The target is an Xaa-Pro aminopeptidase from Thermoprotei, or possibly one domain of it. The site considered here combines helices, strands and loops in the later part of the chain.

Target sequence: MELRWDLNRKKVRQLLDSTSLDAIVLLGSPNITYVTGIRDPTGVMILTKECGDYLLTSVLDYNRLASQAPKDVIVRAYFRREGEMTVGLGAVPQSDLVPKGLDDAVKDLLSSCQAKKVGADLSWASYSVNSLASAIGLQDVSKDISKVRSVKDDWEVEAISASIAAAEQAFREALQALEGSPSEAEVEAAFYSSLMRQGAWGEAFPTIVAFYDHTALPHHTPTTVRLQHPGPVLIDFGANMGGYVSDSTRTLWHRGGGAEFRKLIELVAEAQGAAIDVIGPGVEARDPDMTSRRVLAREGLDKFYNHGLGHGVGVEVHETPYLAPSSKDVLEPGNVVTVEPGFYIPGVHGVRVEDMVLVTKRGARLLTRLSRIIS

Starting binder, a 66-residue minibinder: SPTPEEKEELRRLFMAVMRILESGEDPNSPEYKRLLKALKELYRKLYIESKHTAVHFIKLMRMFMQ

Predicted complex (target, then binder):
């Protein structure tokens, strides 16, 4: 499987022309990963038309990031001369040392590249970065970058599909762990252990494992409650496989009984299917959400459906477009989104069924392959 | 099978729980927790199920709401 981070970087660099910028400064770690494939990047990346592409990081992180960086990305190590780390610099090649703080290192680089009009993903700016933004007069390109990331190339869809496959395998191992009367936390441990054995970077997000009435908590954190009796189980899970993530949920009834609860799972799956059938190019993202709510309304469950239908997935678990009641985002081919209707009755139980789809030229294609009904 | 009196008590508890849920009041309130506990206990007693049997809330909605 060939990862084409260079194509991602090319798409972001093309914004220089469409926005009439000389350089783009990437402050957000996910945006740096998007254009480089670097795991857990630190520092700031600068894209230019003709002056090169630079990652400015700390002396501490230099070797880790340089070992991951593409050959055509120049990695530099900044450090404050009057600061705490003027020793141990022998670990960095002299030509890669920048004896300035990050802000000044960025300014010097932009000046040396004669970059006058500069953009940045300012939605990622910390409070401490605001002085750089003011001093340079940075144009905000956060929405432009989000738009670029929202439309996946074929290789990105393959990378997401690999993350789905890893997560689904780990989920099957987590299901096997249910037979041992585990705690919620032990089920997450089984899921995570499987991901690590598969070479994942980690979970896409903290895994949700909810037993019994904990299923009524949409973002429940796993506890020490044990699965000692038949009842509802909800698991919301995802993998990070080499930078691209997945996001899936299954709700099931563990062991005997539970026929009425399984009918609720089937209703939520029906709501999901109805929403997927509406997804396609040119569709307003609120329309699939409203469709799913109408299905749940047949049993009065729409009053307990307290989140949007779904969201984009890529290098981050939550990206544009958003499928929500008031969303005016318009779906287009290449969007990869979750479809995750659910309802949550406080103190009783909840159900969520979540899958990922690719928006195609003709509609939607299911990327996740787990059965919606877990026996 | 529940008597008419038992079914009416189940209805009263269910409608009290639903009133709180529909009003937007805090579902972690002591009143909500007390009513829900009473509803769960009565439901389990009437349907001769274990104390661990889930309350089938949709069944109650169908039974008591139009």
């Amino acid at each position: 499987m060939e990862l084409r981070w260079d194509l991602n970087r090319k798409k972001v660099r093309q914004l220089l022309d469409s926005t009439s910028l000389d350089a783009i400064v990437l402050l957000g770690s996910p945006n740096i990963t998007y254009v480089t494939g670097i795991r857990d990047p630190t520092g700031v990346m600068i894209l230019t038309k003709e002056c090169g592409d630079y990652l400015l990081t700390s002396v501490l992180d230099y070797n880790r990031l340089a070992s991951q960086a593409p050959k055509d990305v120049i990695v530099r190590a900044y450090f404050r001369r009057e600061g705490e780390m003027t020793v141990g610099l022998g670990a960095v090649p002299q030509s890669d040392l920048v004896p300035k703080g990050l802000d000044d290192a960025v300014k010097d680089l932009l000046s040396s590249c004669q970059a006058k009009k500069v953009g940045a993903d300012l939605s990622w700016a910390s409070y401490s970065v605001n002085s750089l933004a003011s001093a340079i007069g940075l144009q905000d390109v956060s929405k432009d970058i989000s738009k670029v990331r929202s439309v996946k190339d074929d290789w990105e869809v393959e990378a997401i599909s690999a993350s789905i496959a890893a997560a689904e395998q780990a989920f099957r191992e987590a299901l096997q762990a249910l037979e041992g009367s585990p705690s919620e936390a032990e089920v997450e441990a089984a899921f995570y252990s499987s991901l690590m054995r598969q070479g994942a970077w980690g979970e896409a997000f903290p895994t949700i494992v909810a037993f019994y009435d904990h299923t009524a908590l949409p973002h429940h954190t796993p506890t020490t409650v044990r699965l000692q009796h038949p009842g509802p189980v909800l698991i919301d899970f995802g993998a990070n496989m080499g930078g691209y993530v997945s996001d899936s949920t299954r709700t099931l009834w563990h062991r005997g009984g539970g026929a009425e609860f399984r009918k609720l799972i089937e209703l939520v799956a029906e709501a999901q299917g109805a929403a997927i059938d509406v997804i396609g190019p040119g569709v307003e993202a609120r329309d699939p959400d409203m469709t799913s709510r109408r299905v749940l309304a047949r049993e009065g469950l729409d009053k307990f459906y307290n989140h949007g239908l779904g969201h984009g997935v890529g290098v981050e678990v939550h990206e544009t477009p958003y499928l929500a009641p008031s969303s005016k985002d318009v779906l287009e081919p290449g969007n990869v989104v979750t479809v995750e209707p659910g309802f949550y009755i406080p103190g009783v139980h909840g159900v969520r069924v979540e899958d990922m789809v690719l928006v195609t030229k003709r509609g939607a294609r299911l990327l996740t392959r787990l059965s919606r009904i877990i026996s | 099978s529940p008597t008419p009196e038992e079914k009416e008590e189940l209805r009263r508890l269910f409608m009290a729980v639903m009133r709180i849920l529909e009003s937007g009041e805090d579902p972690n309130s002591p009143e909500y927790k007390r009513l829900l506990k009473a509803l769960k206990e009565l439901y389990r007693k009437l349907y001769i199920e274990s104390k661990h049997t889930a309350v089938h809330f949709i069944k109650l909605m169908r039974m008591f709401m139009q």

Structures and outcomes are computed, not measured, with the effect of each sequence change inferred from how a model rates the predicted interface. Each candidate is built on, and compared with, the best design so far. Residues numbered up to 66 are the binder's, and all higher numbers are the target's.

What happens with tryptophan in place of Leu21, methionine in place of Tyr32, phenylalanine in place of Leu36 and arginine in place of Phe57? Predicted affinity falls. These mutations span all three binder helices, but neither the start nor this candidate docks reliably, so contacts cannot explain the drop.

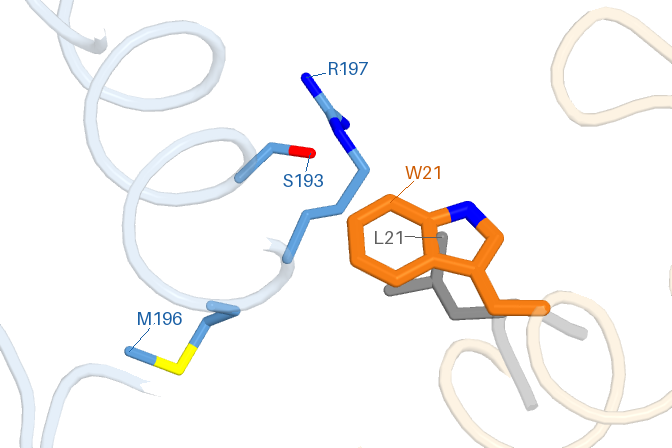
Trp21 in place of leucine near target Ser193, Met196 and Arg197, with the old binder overlaid on the new pose, the old side chain gray, the new orange and target residues blue. In every panel, a dashed line is a polar contact in that particular model; only those that persist from model to model count as bonds in the text.

How does the binder fare with valine in place of Leu21, lysine in place of Glu22, proline in place of Phe57 and asparagine in place of Arg62? It is expected to be a weaker binder. Its placement stays uncertain, though proline may disturb helix 3.

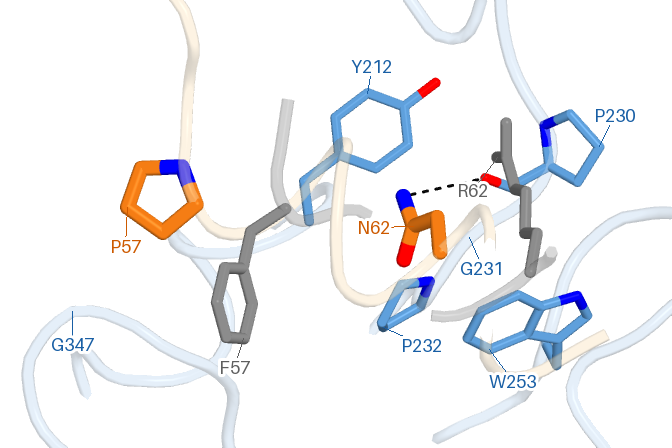
Asn62 and Pro57, with the old binder overlaid on the new pose, near target Tyr212, Pro230 and Trp253.

What about leucine in place of Phe57, glycine in place of Met61 and threonine in place of Arg62, all in helix 3? The set is computed to be unfavorable. All three side chains shrink, but there is no dependable pose to interpret, and the start remains the best design so far.

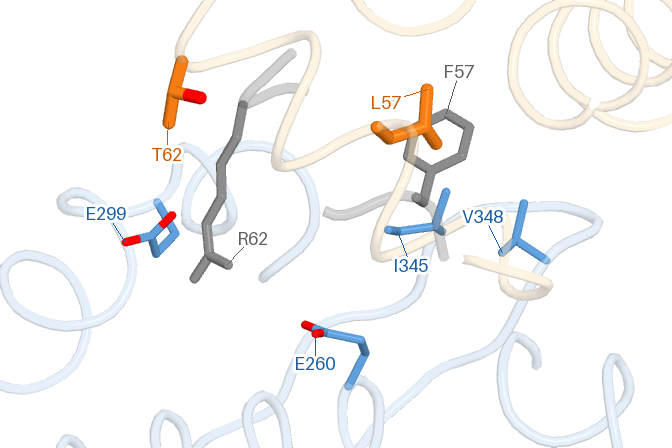
Leu57 and Thr62 with target Glu260, Glu299, Ile345 and Val348.

What follows from serine in place of Thr3, glycine in place of Ile48, glutamine in place of Lys51 and valine in place of Ile58? Predicted affinity rises, and this becomes the best design so far. A credible pose emerges, with Val58 of helix 3 resting against target Leu264, Glu299 and Leu301, where a compact nonpolar group plausibly fits. The other three mutations lie in loops and make no lasting contact, but could influence the binder's shape, so the credit cannot be assigned.

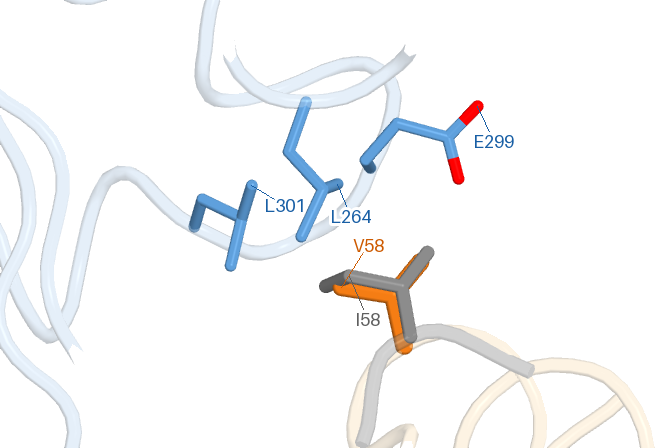
Val58 in place of isoleucine beside target Leu264, Glu299 and Leu301.

What is the effect of isoleucine in place of Leu21, glutamate in place of Pro27, tyrosine in place of His52 and lysine in place of Ala54? Predicted affinity is far lower, and the pose becomes uncertain. Leu21 and Pro27 had lain against target Pro346, His52 had hydrogen-bonded to His229, and Ala54 had touched Trp253. Charged side chains may be poor substitutes at the nonpolar contacts.

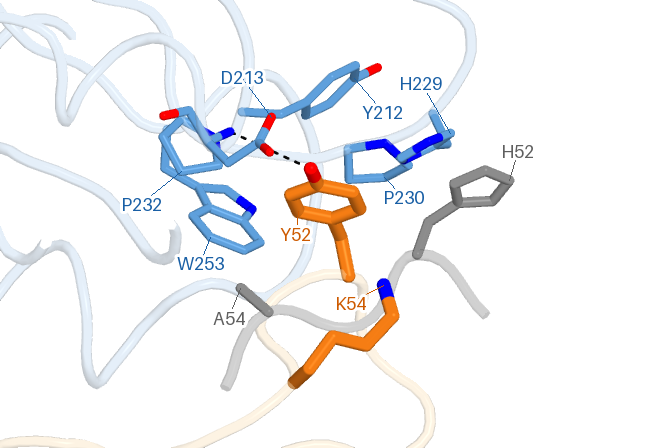
Tyr52 and Lys54 near target His229, Pro230 and Trp253.

How do leucine in place of Lys40, serine in place of His52, isoleucine in place of Phe57 and leucine in place of Met61 play out? Predicted affinity is about the same, and they are not kept. In a shifted pose, position 40 loses its hydrogen bond to target Gly347, and Ser52 leaves His229 for Trp253 and Phe261. Ile57 retains Ile345 and Val348 and adds Phe304, while Leu61 stays on Gly300. New packing may offset the lost polar contacts.

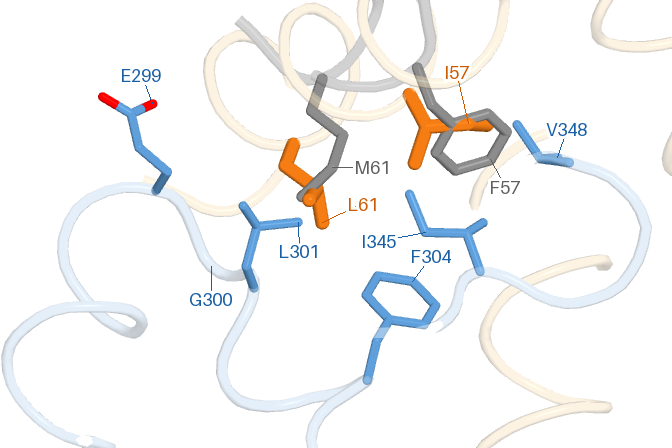
Ile57 and Leu61 with target Gly300, Phe304, Ile345 and Val348.

What comes of phenylalanine in place of Tyr32, histidine in place of Lys40 and tyrosine in place of Phe57? They are predicted to diminish binding sharply, leaving no reliable pose. Phenylalanine lacks the hydroxyl with which Tyr32, in helix 2, can bond to the backbone of target Pro346. Histidine may not reach Gly347 as lysine did, and Tyr57 adds a polar group where phenylalanine met nonpolar Ile345 and Val348. Any of these could contribute.

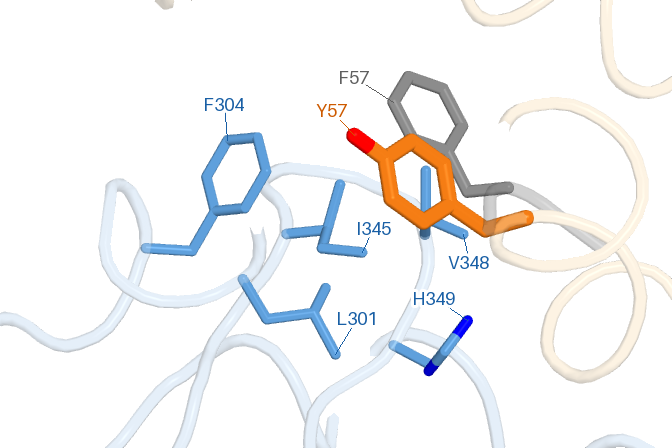
Tyr57 in place of phenylalanine near target Phe304, Ile345 and Val348.

How about glutamine in place of Leu21, alanine in place of Leu36 and glutamine in place of Arg62? This candidate is expected to be a much weaker binder, and its docking is uncertain. Leu21 had covered target Phe304 and Pro346, Leu36 had met Gly347 and Val348, and Arg62 had formed a salt bridge with Glu299. Losing nonpolar surface and a charge pair together is a plausible cause.

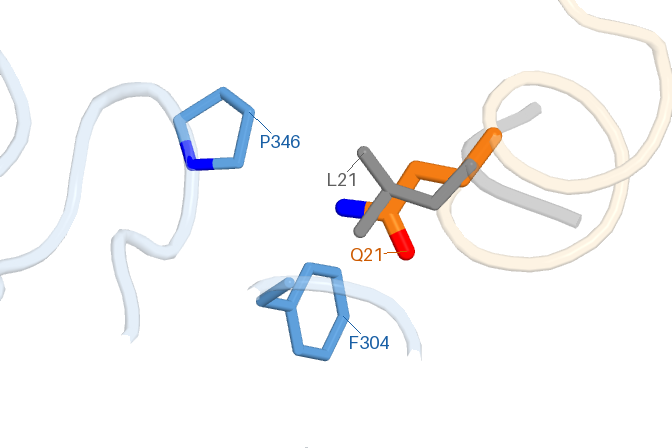
Gln21 in place of leucine, overlaid on the earlier pose beside target Phe304 and Pro346.

What results from glutamine in place of Lys40, asparagine in place of His56 and tryptophan in place of Phe57? Predicted affinity hardly moves, and the best design so far stands. Each replacement does its predecessor's job: Gln40 bonds to the backbone of target Gly347, Asn56 bonds to Glu260, and Trp57 sits on Ile345 and Val348. Neutral amides can apparently supply these hydrogen bonds.

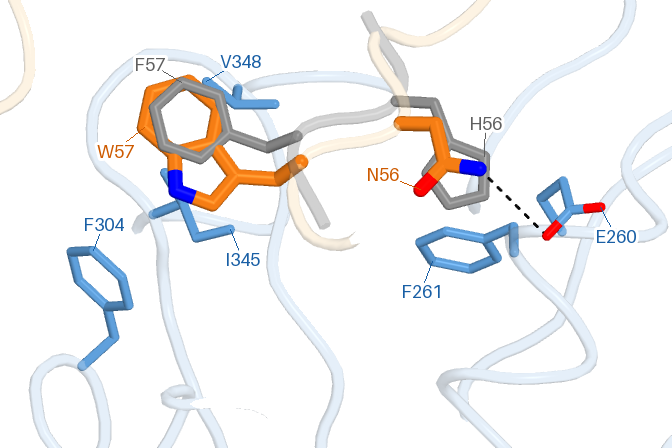
Trp57 and Asn56 with target Glu260, Phe304, Ile345 and Val348.

What happens given aspartate in place of Met18, phenylalanine in place of Leu21, tyrosine in place of Pro27 and tyrosine in place of Lys40? Predicted affinity is lower, and the binder docks differently. Asp18 forms a salt bridge with target Lys303, which methionine only grazed. However, Phe21 leaves Phe304 and Pro346 for Asp302 and Lys303, Tyr27 loses Pro346, and Tyr40 trades the Gly347 bond for packing on Pro346. The larger rings may not fit the earlier arrangement.

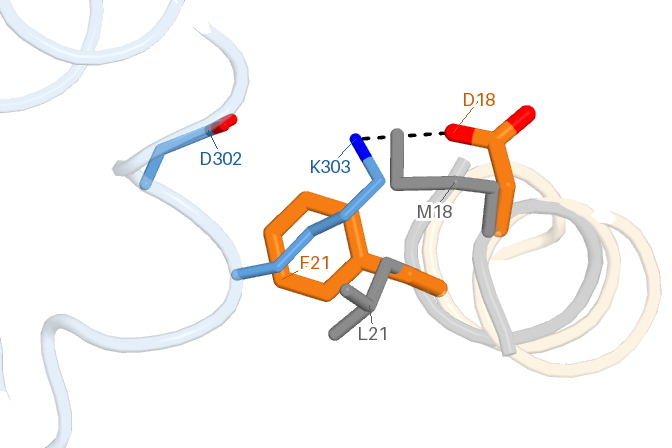
Phe21 and Asp18 beside target Asp302 and Lys303, with the old binder overlaid on the new pose.

What do tyrosine in place of Glu22, valine in place of Tyr32, threonine in place of His52 and asparagine in place of Val55 do? They are computed to be strongly unfavorable, with no trustworthy pose. Glu22 had paired with target Lys303, His52 had bonded to His229, and Val55 had only brushed Val348 and His349. Valine offers neither the ring nor the hydroxyl that Tyr32 presented to Pro346, making that mutation one suspect.

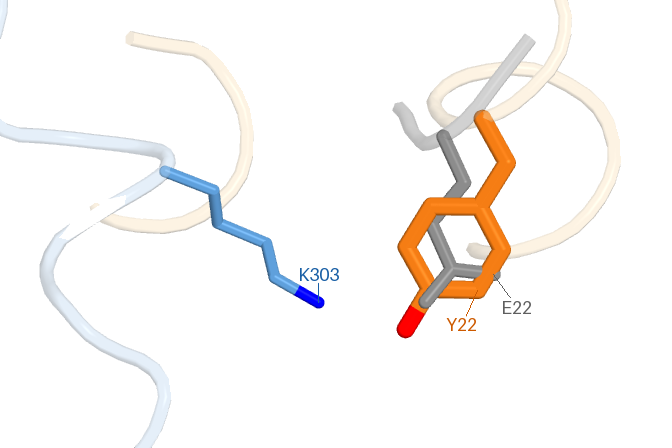
Tyr22 in place of glutamate, overlaid on the earlier pose beside target Lys303.

What is the outcome with arginine in place of Lys45, phenylalanine in place of His52 and tryptophan in place of Phe57? They are predicted to boost binding greatly, giving a new best design so far. Phe52 leaves target His229 for Val348, and Trp57 adds Phe304 to Ile345 and Val348, while position 45 still makes no lasting contact. As the pose shifts, Gln51 bonds to the backbone of Pro230 and Thr53 meets Trp253 and His349. The Glu22–Lys303 and His56–Glu260 links go, as does Ala54's contact with Trp253. Fuller aromatic coverage of the nonpolar patch may explain the gain. Trp57 brought no gain with different partners, which suggests a role for Phe52 without isolating it.

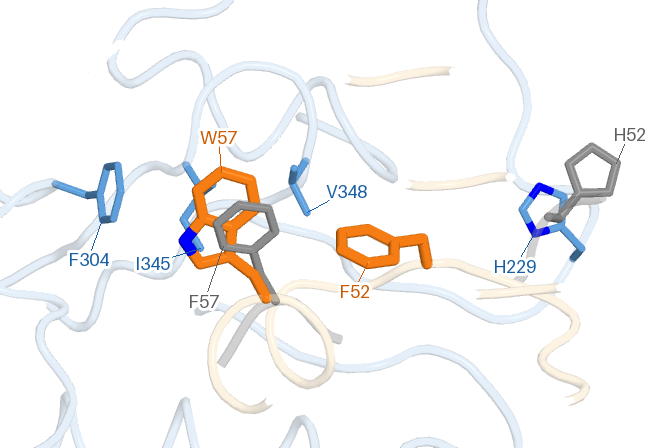
Trp57 and Phe52 with target His229, Phe304, Ile345 and Val348.

How do leucine in place of Pro27, leucine in place of Lys40 and methionine in place of Gln51 compare? Predicted affinity falls. Leu27 still touches target Pro346, but the nonpolar side chains at 40 and 51 cannot renew the hydrogen bonds to Gly347 and Pro230, and Leu36 slips off Val348. Leu40 appeared earlier without a net loss, so it may not be the main cause.

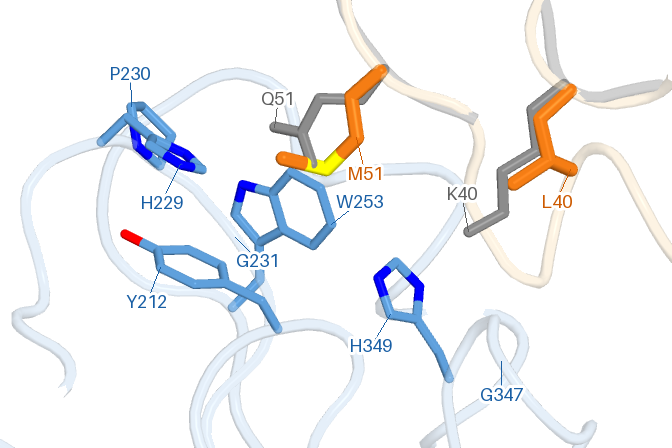
Met51 and Leu40 near target His229, Pro230, Trp253 and Gly347.

What about isoleucine in place of Leu21, valine in place of Gln51, serine in place of Thr53 and tyrosine in place of Ala54? A far weaker binder is expected, with no settled pose. Ala54, at the start of helix 3, had nestled against target Phe343 with a backbone hydrogen bond to His349, so tyrosine may be too bulky. The other mutations disturb contacts with Phe304, Pro346, Pro230 and Trp253.

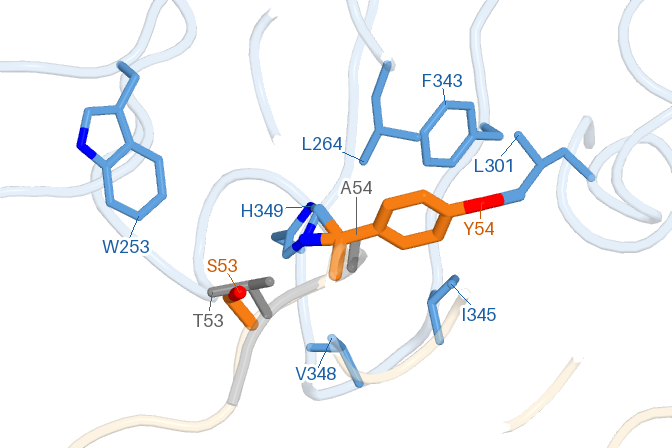
Tyr54 and Ser53 near target Trp253, Phe343 and His349.

What follows from tryptophan in place of Lys40, tryptophan in place of Gln51, histidine in place of Ala54 and tyrosine in place of Arg62? Predicted affinity drops steeply, and the placement is again uncertain. Rings replace the flexible side chains that bonded to target Gly347, Pro230 and Glu299, and histidine may crowd alanine's spot beside Phe343.

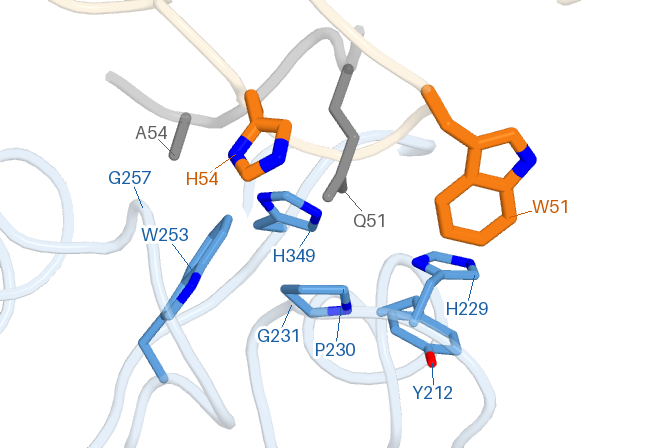
His54 and Trp51, overlaid on the earlier pose near target Pro230, Trp253 and His349.

The best design overall carries Ser3, Arg45, Gly48, Gln51, Phe52, Trp57 and Val58. It has a confidently modelled interface and far higher predicted affinity than the start.

Final sequence: SPSPEEKEELRRLFMAVMRILESGEDPNSPEYKRLLKALKELYRRLYGESQFTAVHWVKLMRMFMQ

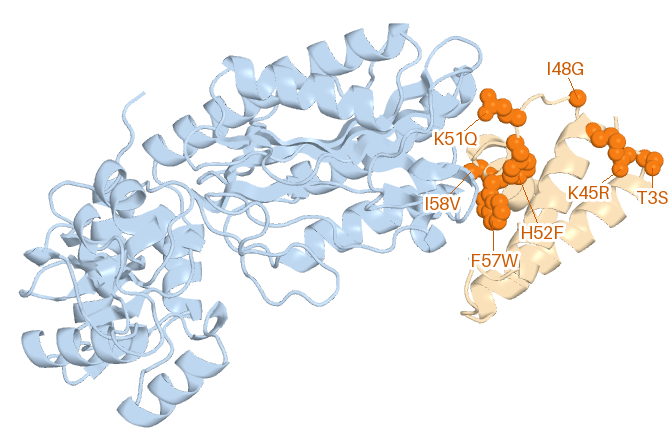
The final complex, with the target pale blue, the binder pale orange and side chains that differ from the start as orange spheres.

The predictions favor nonpolar coverage of target Phe304 and the stretch from Ile345 to Val348, supplied by binder Leu21, Pro27, Tyr32, Leu36, Phe52 and Trp57. Along helix 3, they favor small Ala54 against Phe343, compact valines at 55 and 58 against Leu264 and Leu301 respectively, and Met61 on Leu301, with Thr53 just before the helix meeting Trp253 and His349.

Around this core, the favored design places hydrogen-bond donors at 32, 40 and 51, facing the backbone of target Pro346, Gly347 and Pro230. Positively charged Lys59 and Arg62 pair with Glu260 and Glu299. The predictions argue against enlarging Ala54 or replacing Leu21, Tyr32 or Arg62, since every candidate that does so fares worse, although each of those also carries other mutations.